Engineer: What is the target, and where is the site?

Analyst: It is cytochrome c6 from Euglena gracilis. An antibody Fv is modelled against a helical stretch near its N-terminus, neighbouring loops and its C-terminal tail.

Engineer: The target sequence is: GGADVFADNCSTCHVNGGNVISAGKVLSKTAIEEYLDGGYTKEAIEYQVRNGKGPMPAWEGVLSEDEIVAVTDYVYTQAGGAWANVS

The starting Fv is: VH: QVQLVQSGAEVKKPGSSVKVSCKASGYTFTDYYMNWVRQAPGQGLEYLGIISPDGSVDNYNEKFKGRVTITADKSTSTAYMELSSLRSEDTAVYYCARKDGEADEPFSFNFVWGQGTMVTVSS VL: DVVMTQSPLSLPVTLGQPASISCRSSQSLTLGGSYNFLYWFQQRPGQSPRRLIYQASNRASGVPDRFSGSGSGTDFTLKISRVEAEDVGVYYCMQLRKVPYTFGQGTKLEIK

Computed backbone of the complex, before any changes:
């Protein structure tokens, strides 16, 4: 599922919802609202997963469609929950 | 010029604790995570863990979980590593290292290293 | 944790001759078929480690072209085409695919 996709692909840079590349651009709801074009929505998260931004690579064509959807849902849920206080 | 300046050498007895500091300068402390690595005399490098600059995100090498605590204080631009229940095999040079993340190439990762802190554990 | 295994651990070499160091990981370090989270560092006596190779095959800025890296998945190689006296030191592979990051045991290169 989405947790496994995240663990295998995203956690290299987004350790526990953080960001080892750019420390302030973490995966909390608040940070996503501040830094992500389109804010805290599944659509905006999916867009960034597909297309990348700066040091974050594009995942379109690397992850399957099901994997992109699953990891998007996972990030959305964790950002509003377990990662809400990451900064 | 990025600098990581660590606290001075320490001699400790088995069973005690040590806390090593790493003061950062020359960059925006809150933009980068801090890593800790050690090297026993004549031995290889061993990763201890990583901390976000406000301390909200951490991850530890499982070998040291329960004995190592890594913290950060953004108001002083200083990271800390504390190792408890010291044993003779913990004798090592302890390094802090900042991962350089902005080389305009995906995943080019480099490290800026502190000068190292020798911790000697002997009775 | 991802276990990194280097060989050889000791590498005496004659000046001007090639050297080769192998690194094997317990899990694939390849992501998306393109990215290889394997990094080579050199530690000269008395110095902090210095990055030589990033992403398995890319030479870092300021590193002489006699150094090259190759490999993917779980098997990686660092080569020095013609060893020079300044190359003495310990060489480490390091994986940055999964936290905690892990190093190989190191390969001590010496001039014989």
């Amino acid at each position: 599922g989405g947790a496994d996709v995240f663990a295998d692909n995203c956690s290299t840079c987004h350790v526990n919802g953080g960001n080892v590349i750019s420390a302030g651009k973490v995966l909390s709801k608040t940070a996503i609202e501040e830094y992500l074009d389109g804010g805290y929505t599944k659509e905006a998260i999916e867009y960034q997963v597909r297309n990348g931004k700066g040091p974050m690579p594009a995942w379109e064509g690397v992850l399957s469609e099901d994997e992109i959807v699953a990891v998007t849902d996972y990030v959305y849920t964790q950002a509003g929950g377990a990662w809400a206080n990451v900064s | 010029q990025v600098q990581l300046v660590q606290s001075g050498a320490e001699v400790k007895k088995p069973g005690s604790s040590v806390k090593v500091s790493c003061k950062a300068s020359g960059y925006t402390f809150t933009d980068y995570y801090m890593n800790w690595v050690r090297q026993a005399p004549g031995q290889g490098l061993e990763y201890l863990g990583i901390i976000s600059p406000d301390g909200s995100v951490d991850n530890y090498n499982e070998k040291f979980k329960g004995r190592v605590t890594i913290t950060a204080d953004k108001s002083t631009s200083t990271a800390y590593m504390e190792l408890s229940s010291l044993r003779s095999e913990d004798t090592a040079v302890y390094y802090c290292a900042r991962k350089d993340g902005e080389a305009d190439e995906p995943f080019s990762f480099n490290f800026v290293w502190g000068q190292g802190t020798m911790v000697t554990v002997s009775s | 944790d991802v276990v990194m295994t280097q060989s050889p651990l000791s590498l005496p070499v004659t000046l001007g001759q090639p050297a080769s160091i192998s690194c094997r990981s317990s899990q694939s370090l390849t992501l998306g078929g393109s990215y290889n989270f394997l990094y080579w560092f050199q530690q000269r006596p008395g110095q902090s480690p210095r990055r030589l190779i990033y992403q398995a095959s890319n030479r870092a800025s300021g590193v002489p072209d006699r150094f090259s890296g190759s490999g993917s998945g779980t098997d990686f190689t660092l080569k020095i085409s013609r060893v020079e006296a300044e190359d003495v030191g310990v060489y480490y592979c390091m994986q940055l695919r999964k936290v905690p990051y892990t190093f190989g045991q190191g390969t001590k290169l010496e001039i014989k």

Analyst: All structures and binding effects here are computed, not measured. Numbering is sequential along each chain.

Engineer: What does heavy-chain Asp31Trp do?

Analyst: The aspartate shares a backbone-to-backbone hydrogen bond with target Ala23. The substitution is predicted to be damaging. No reliable pose emerges, but the bulky indole may disturb that close approach.

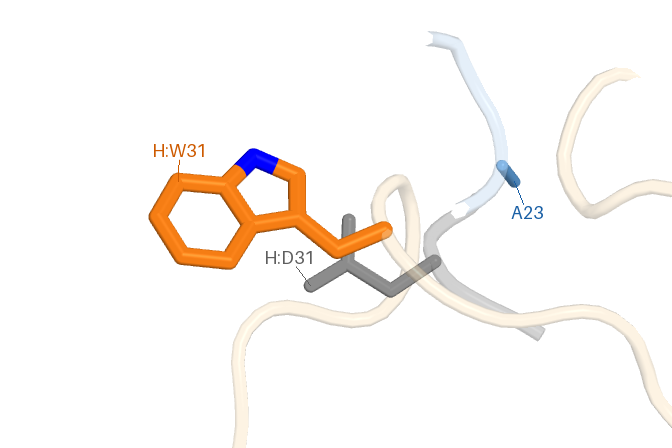
Heavy-chain Asp31Trp near target Ala23, with the old side chain gray, the new one orange and target residues blue. These views use one predicted model apiece and draw its polar contacts as dashes; the text follows the consensus of the predictions, so the two can differ.

Engineer: And light-chain Leu31Tyr with Lys98Thr?

Analyst: The leucine rests against target Asn9 and Trp59, while the lysine grazes Ala7 and Asp8. Computed binding goes down. The binder's placement becomes uncertain, and neither substitution can be blamed alone.

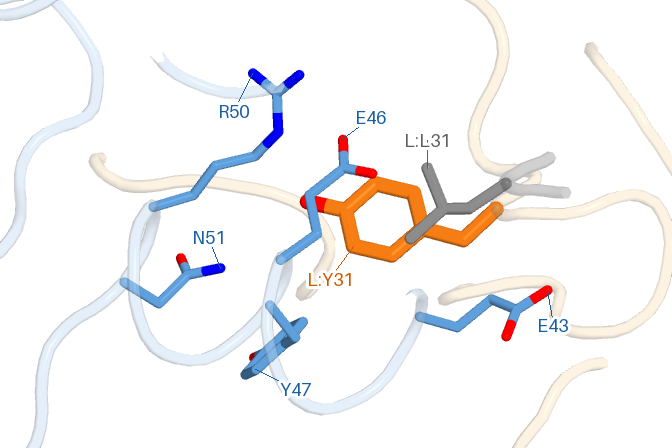
Light-chain Leu31Tyr, with the old binder overlaid on the new pose, beside target Glu43, Glu46, Tyr47, Arg50 and Asn51.

Engineer: What about heavy-chain Val57Tyr with light-chain Leu96Tyr?

Analyst: The valine contacts target Val15 and Val86, and the leucine brushes Thr12. The predicted effect is negative. There is no dependable pose to inspect, though the aromatic rings may need more room than is available.

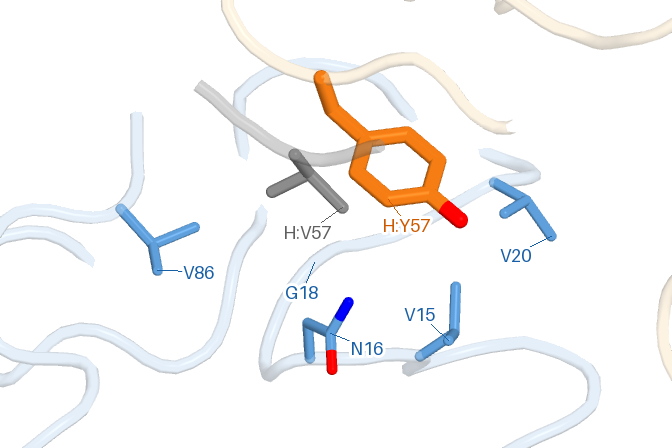
Heavy-chain Val57Tyr among target Val15, Asn16, Gly18, Val20 and Val86.

Engineer: Heavy-chain Pro53Met with light-chain Tyr101Asn?

Analyst: The proline sits against target Ala23, and the tyrosine just reaches Val20. This variant is expected to be a weaker binder. Its contacts are unresolved; losing proline's rigidity could loosen CDR-H2, but the trial does not isolate that.

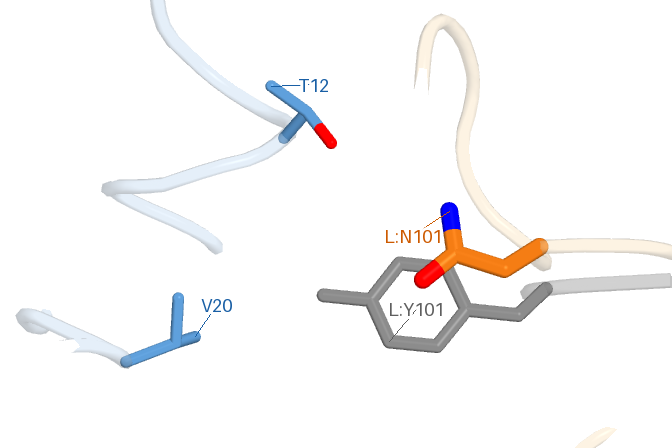
Light-chain Tyr101Asn with target Thr12 and Val20.

Engineer: How do heavy-chain Tyr33Asn and light-chain Phe37Tyr fare?

Analyst: Heavy-chain Tyr33 hydrogen-bonds to target Asn19's backbone and lies against Asn19, Val20 and Ala23. The phenylalanine meets target Thr12. The pair is predicted to be damaging. No trustworthy pose results, perhaps because asparagine cannot replace the tyrosine's broad surface.

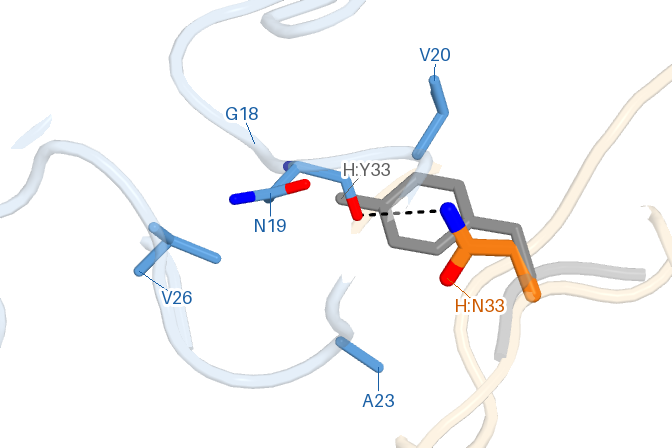
Heavy-chain Tyr33Asn with target Gly18, Asn19, Val20, Ala23 and Val26.

Engineer: And light-chain Val99Phe?

Analyst: This CDR-L3 valine touches target Val15. Computed binding falls, and the pose is uncertain. Both side chains are hydrophobic, so shape probably matters here.

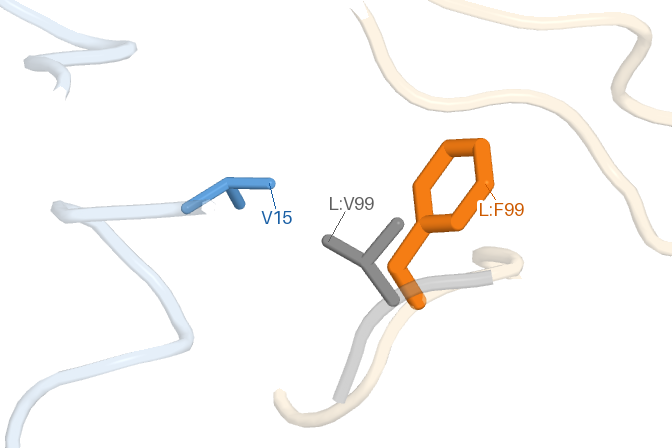
Light-chain Val99Phe beside target Val15.

Engineer: What about heavy-chain Asp54Ser?

Analyst: This CDR-H2 aspartate touches and hydrogen-bonds to target Ser87. The substitution is predicted to be advantageous, and this design replaces the start as the running best. Serine keeps both contacts and adds a hydrogen bond to Ser87's backbone. Ser87 ends the target chain shown, so a neutral hydroxyl may suit its terminal carboxylate better than another negative charge.

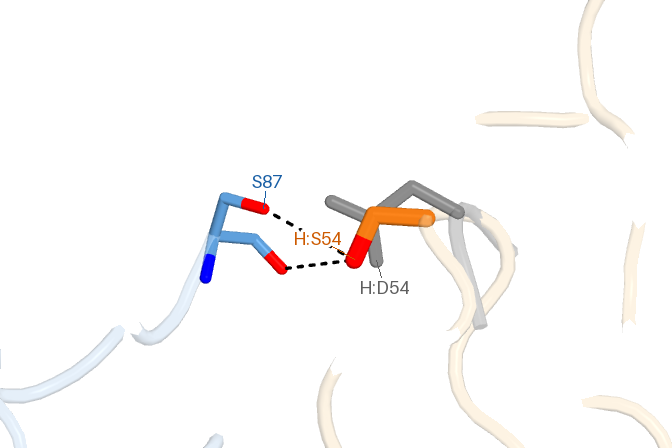
Heavy-chain Asp54Ser beside target Ser87.

Engineer: Now heavy-chain Ser54Asp and Ser56Glu, with light-chain Arg97His and Val99Gly?

Analyst: Both serines hydrogen-bond to target Ser87, the arginine bonds to Thr12 and Asp8's backbone, and the valine meets Val15. The predicted effect is strongly negative, leaving no reliable pose. Two acids near the target's terminus and lost CDR-L3 contacts could both contribute.

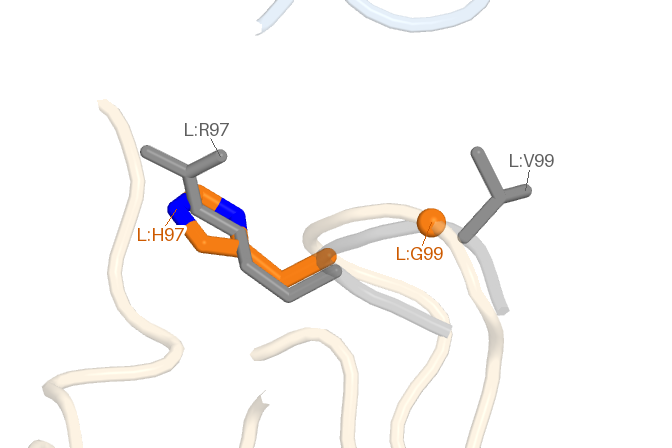
Light-chain Arg97His and Val99Gly, with the old binder overlaid on the new pose.

Engineer: Heavy-chain Lys99Leu, with light-chain Gly33Asn, Ser34Gly and Arg97Lys?

Analyst: In the running best, the lysine only grazes target Val20, and the arginine bonds to Asp8 and Thr12. The glycine and serine, in CDR-L1, make no lasting contact. Computed binding goes up, and all four carry forward.

Leucine settles against target Val20, and asparagine reaches Trp59 and Val62, while the new glycine stays unengaged. Light-chain Lys97 retains only its backbone's bond to target Thr12, and light-chain Tyr35 leaves target Pro57. The added packing plausibly outweighs these losses, though the credit cannot be divided.

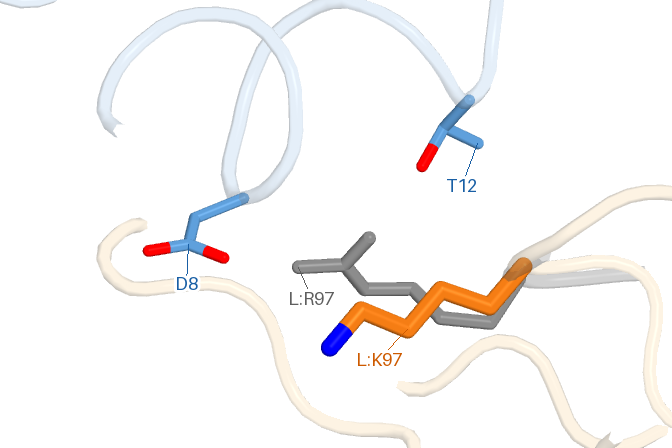
Light-chain Arg97Lys with target Asp8 and Thr12.

Engineer: What happens with light-chain Phe37Met and Val99Leu?

Analyst: The old residues contact target Thr12 and Val15, respectively. A weaker binder is expected. Methionine scarcely reaches Thr12, while leucine holds Val15. Despite contacts gained elsewhere, heavy-chain Val57 loses target Val15 and heavy-chain Asp58 loses its bond to target Asn16, suggesting an unfavorable shift across the interface.

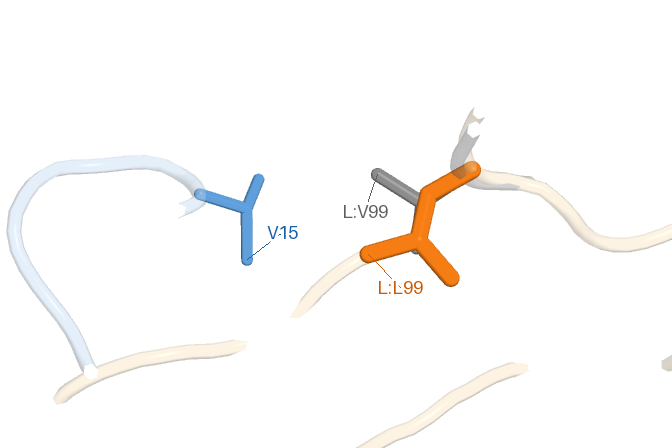
Light-chain Val99Leu beside target Val15.

Engineer: Heavy-chain Ala103Glu, with light-chain Thr30Val and Gly32Ala?

Analyst: The glycine brushes target Asn9 and Val62; the others have no steady partner. The predicted effect is strongly positive, and all three join the running best. The backbone of light-chain Ala32 now hydrogen-bonds to target Asn9, and heavy-chain Pro106 meets target Pro55. The glutamate and valine make no persistent contact. Replacing flexible glycine may steady CDR-L1, but no substitution is tested alone.

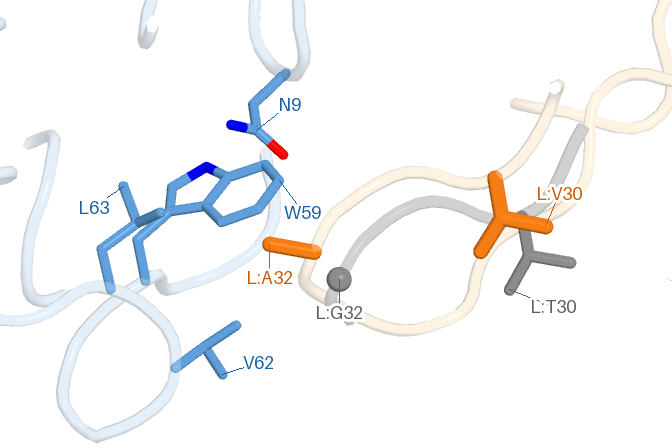
Light-chain Gly32Ala and Thr30Val with target Asn9, Trp59, Val62 and Leu63.

Engineer: And heavy-chain Glu102Asp with light-chain Val99Leu?

Analyst: The glutamate skims target Ile21, and the valine contacts Val15. Computed binding goes down. Aspartate has no steady contact, while leucine keeps Val15. Heavy-chain Ser56 gains packing against target Ser87, but contacts with target Pro55, Val20 and Trp59 are lost. The longer leucine may nudge the binder out of position.

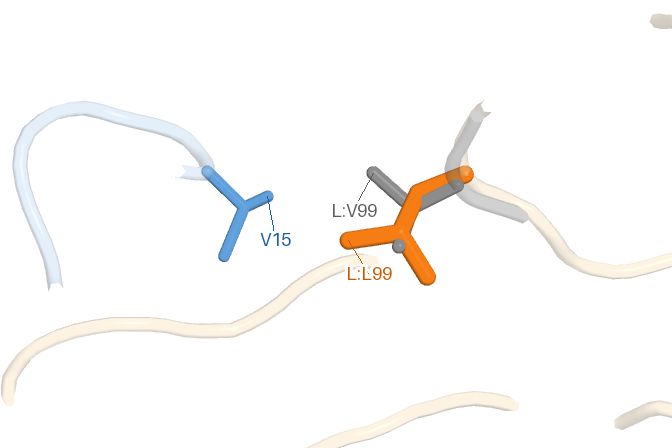
Light-chain Val99Leu with target Val15.

Engineer: Heavy-chain Tyr33His, with light-chain Lys97Asn and Val99Tyr?

Analyst: The tyrosine covers target Asn19, Val20 and Ala23, the lysine engages Asp8 and Thr12, and the valine meets Val15. The combination is predicted to be severely damaging. No dependable pose remains, possibly because three contact points change together.

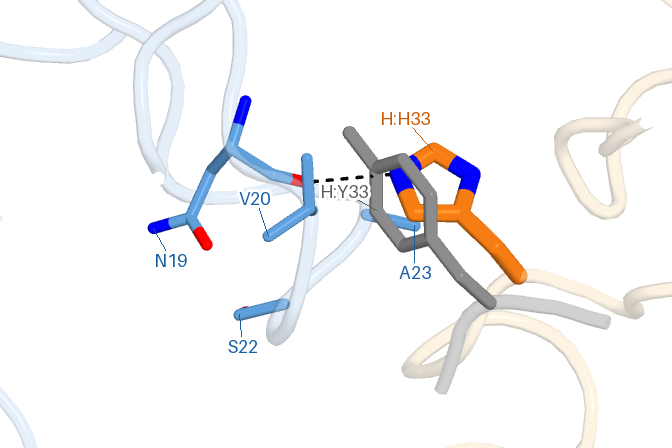
Heavy-chain Tyr33His, with the old binder overlaid on the new pose, near target Asn19, Val20, Ser22 and Ala23.

Engineer: What about heavy-chain Glu102Asp with light-chain Phe37Ile?

Analyst: The glutamate grazes target Ile21, and the phenylalanine rests on Thr12. Computed binding rises slightly, so both are kept. Aspartate again lacks a steady contact. Isoleucine still touches target Thr12, now joined by heavy-chain Phe107 and Phe109, so its smaller size may make room for those CDR-H3 rings.

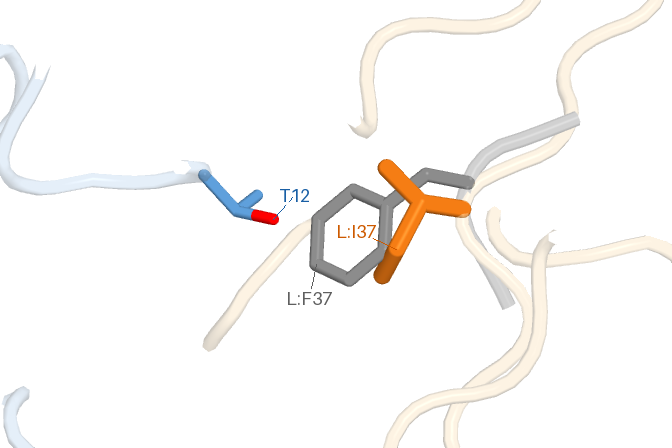
Light-chain Phe37Ile beside target Thr12.

Engineer: And heavy-chain Asp58Ser with Phe109Asn?

Analyst: The aspartate's backbone hydrogen-bonds to target Asn16, and the phenylalanine spans Thr12, Val20 and Ile21. This is expected to be a much weaker binder. Serine only brushes Asn16 and asparagine only brushes Ile21, while other contacts rearrange. Losing the ring's hydrophobic coverage is a likely cause, though the lost hydrogen bond may also matter.

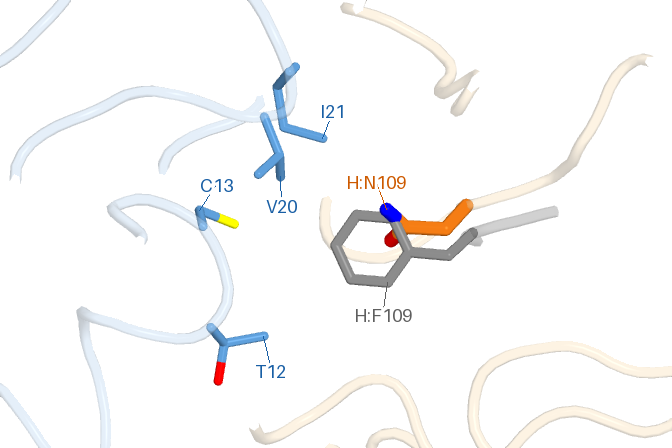
Heavy-chain Phe109Asn with target Thr12, Cys13, Val20 and Ile21.

Engineer: Which design is best overall?

Analyst: It carries heavy-chain Asp54Ser, Lys99Leu, Glu102Asp and Ala103Glu, with light-chain Thr30Val, Gly32Ala, Gly33Asn, Ser34Gly, Phe37Ile and Arg97Lys. Its interface is confidently modelled, and its predicted binding is far stronger than the start's.

Its sequence is: VH: QVQLVQSGAEVKKPGSSVKVSCKASGYTFTDYYMNWVRQAPGQGLEYLGIISPSGSVDNYNEKFKGRVTITADKSTSTAYMELSSLRSEDTAVYYCARLDGDEDEPFSFNFVWGQGTMVTVSS VL: DVVMTQSPLSLPVTLGQPASISCRSSQSLVLANGYNILYWFQQRPGQSPRRLIYQASNRASGVPDRFSGSGSGTDFTLKISRVEAEDVGVYYCMQLKKVPYTFGQGTKLEIK

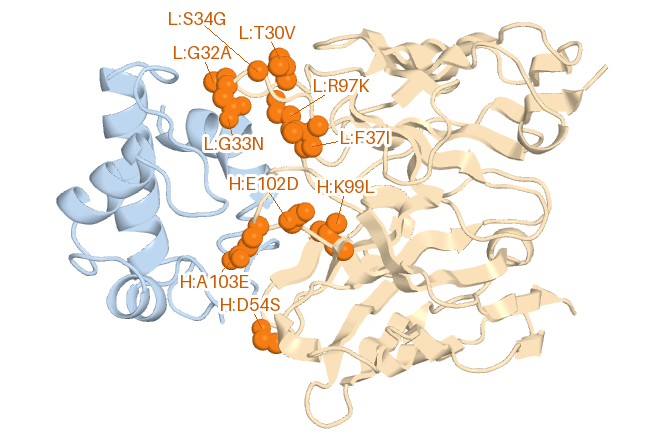
The final complex, with the target pale blue, the binder pale orange and side chains differing from the start as orange spheres.

Engineer: What does this target want from a binder?

Analyst: The predictions favor aromatic and aliphatic coverage of target Thr12, Cys13, Val20, Ile21 and Ala23, supplied by heavy-chain Tyr33, Pro53, Leu99, Phe107 and Phe109 and light-chain Ile37. Compact valines at heavy-chain 57 and light-chain 99 suit target Val15, while light-chain Leu31 and Asn33 cover target Trp59.

For polar contacts, they favor small hydroxyl side chains at heavy-chain 54 and 56 beside target Ser87. The backbones of heavy-chain Asp58 and light-chain Ala32 and Lys97 bond to target Asn16, Asn9 and Thr12, respectively, and light-chain Lys98 forms a salt bridge with target Asp8.

They disfavor aspartate at heavy-chain 54, tryptophan at heavy-chain 31 and phenylalanine at light-chain 99. Every other replacement tried at light-chain Val99, heavy-chain Tyr33 or heavy-chain Phe109 also comes with lower computed binding, although always alongside other substitutions.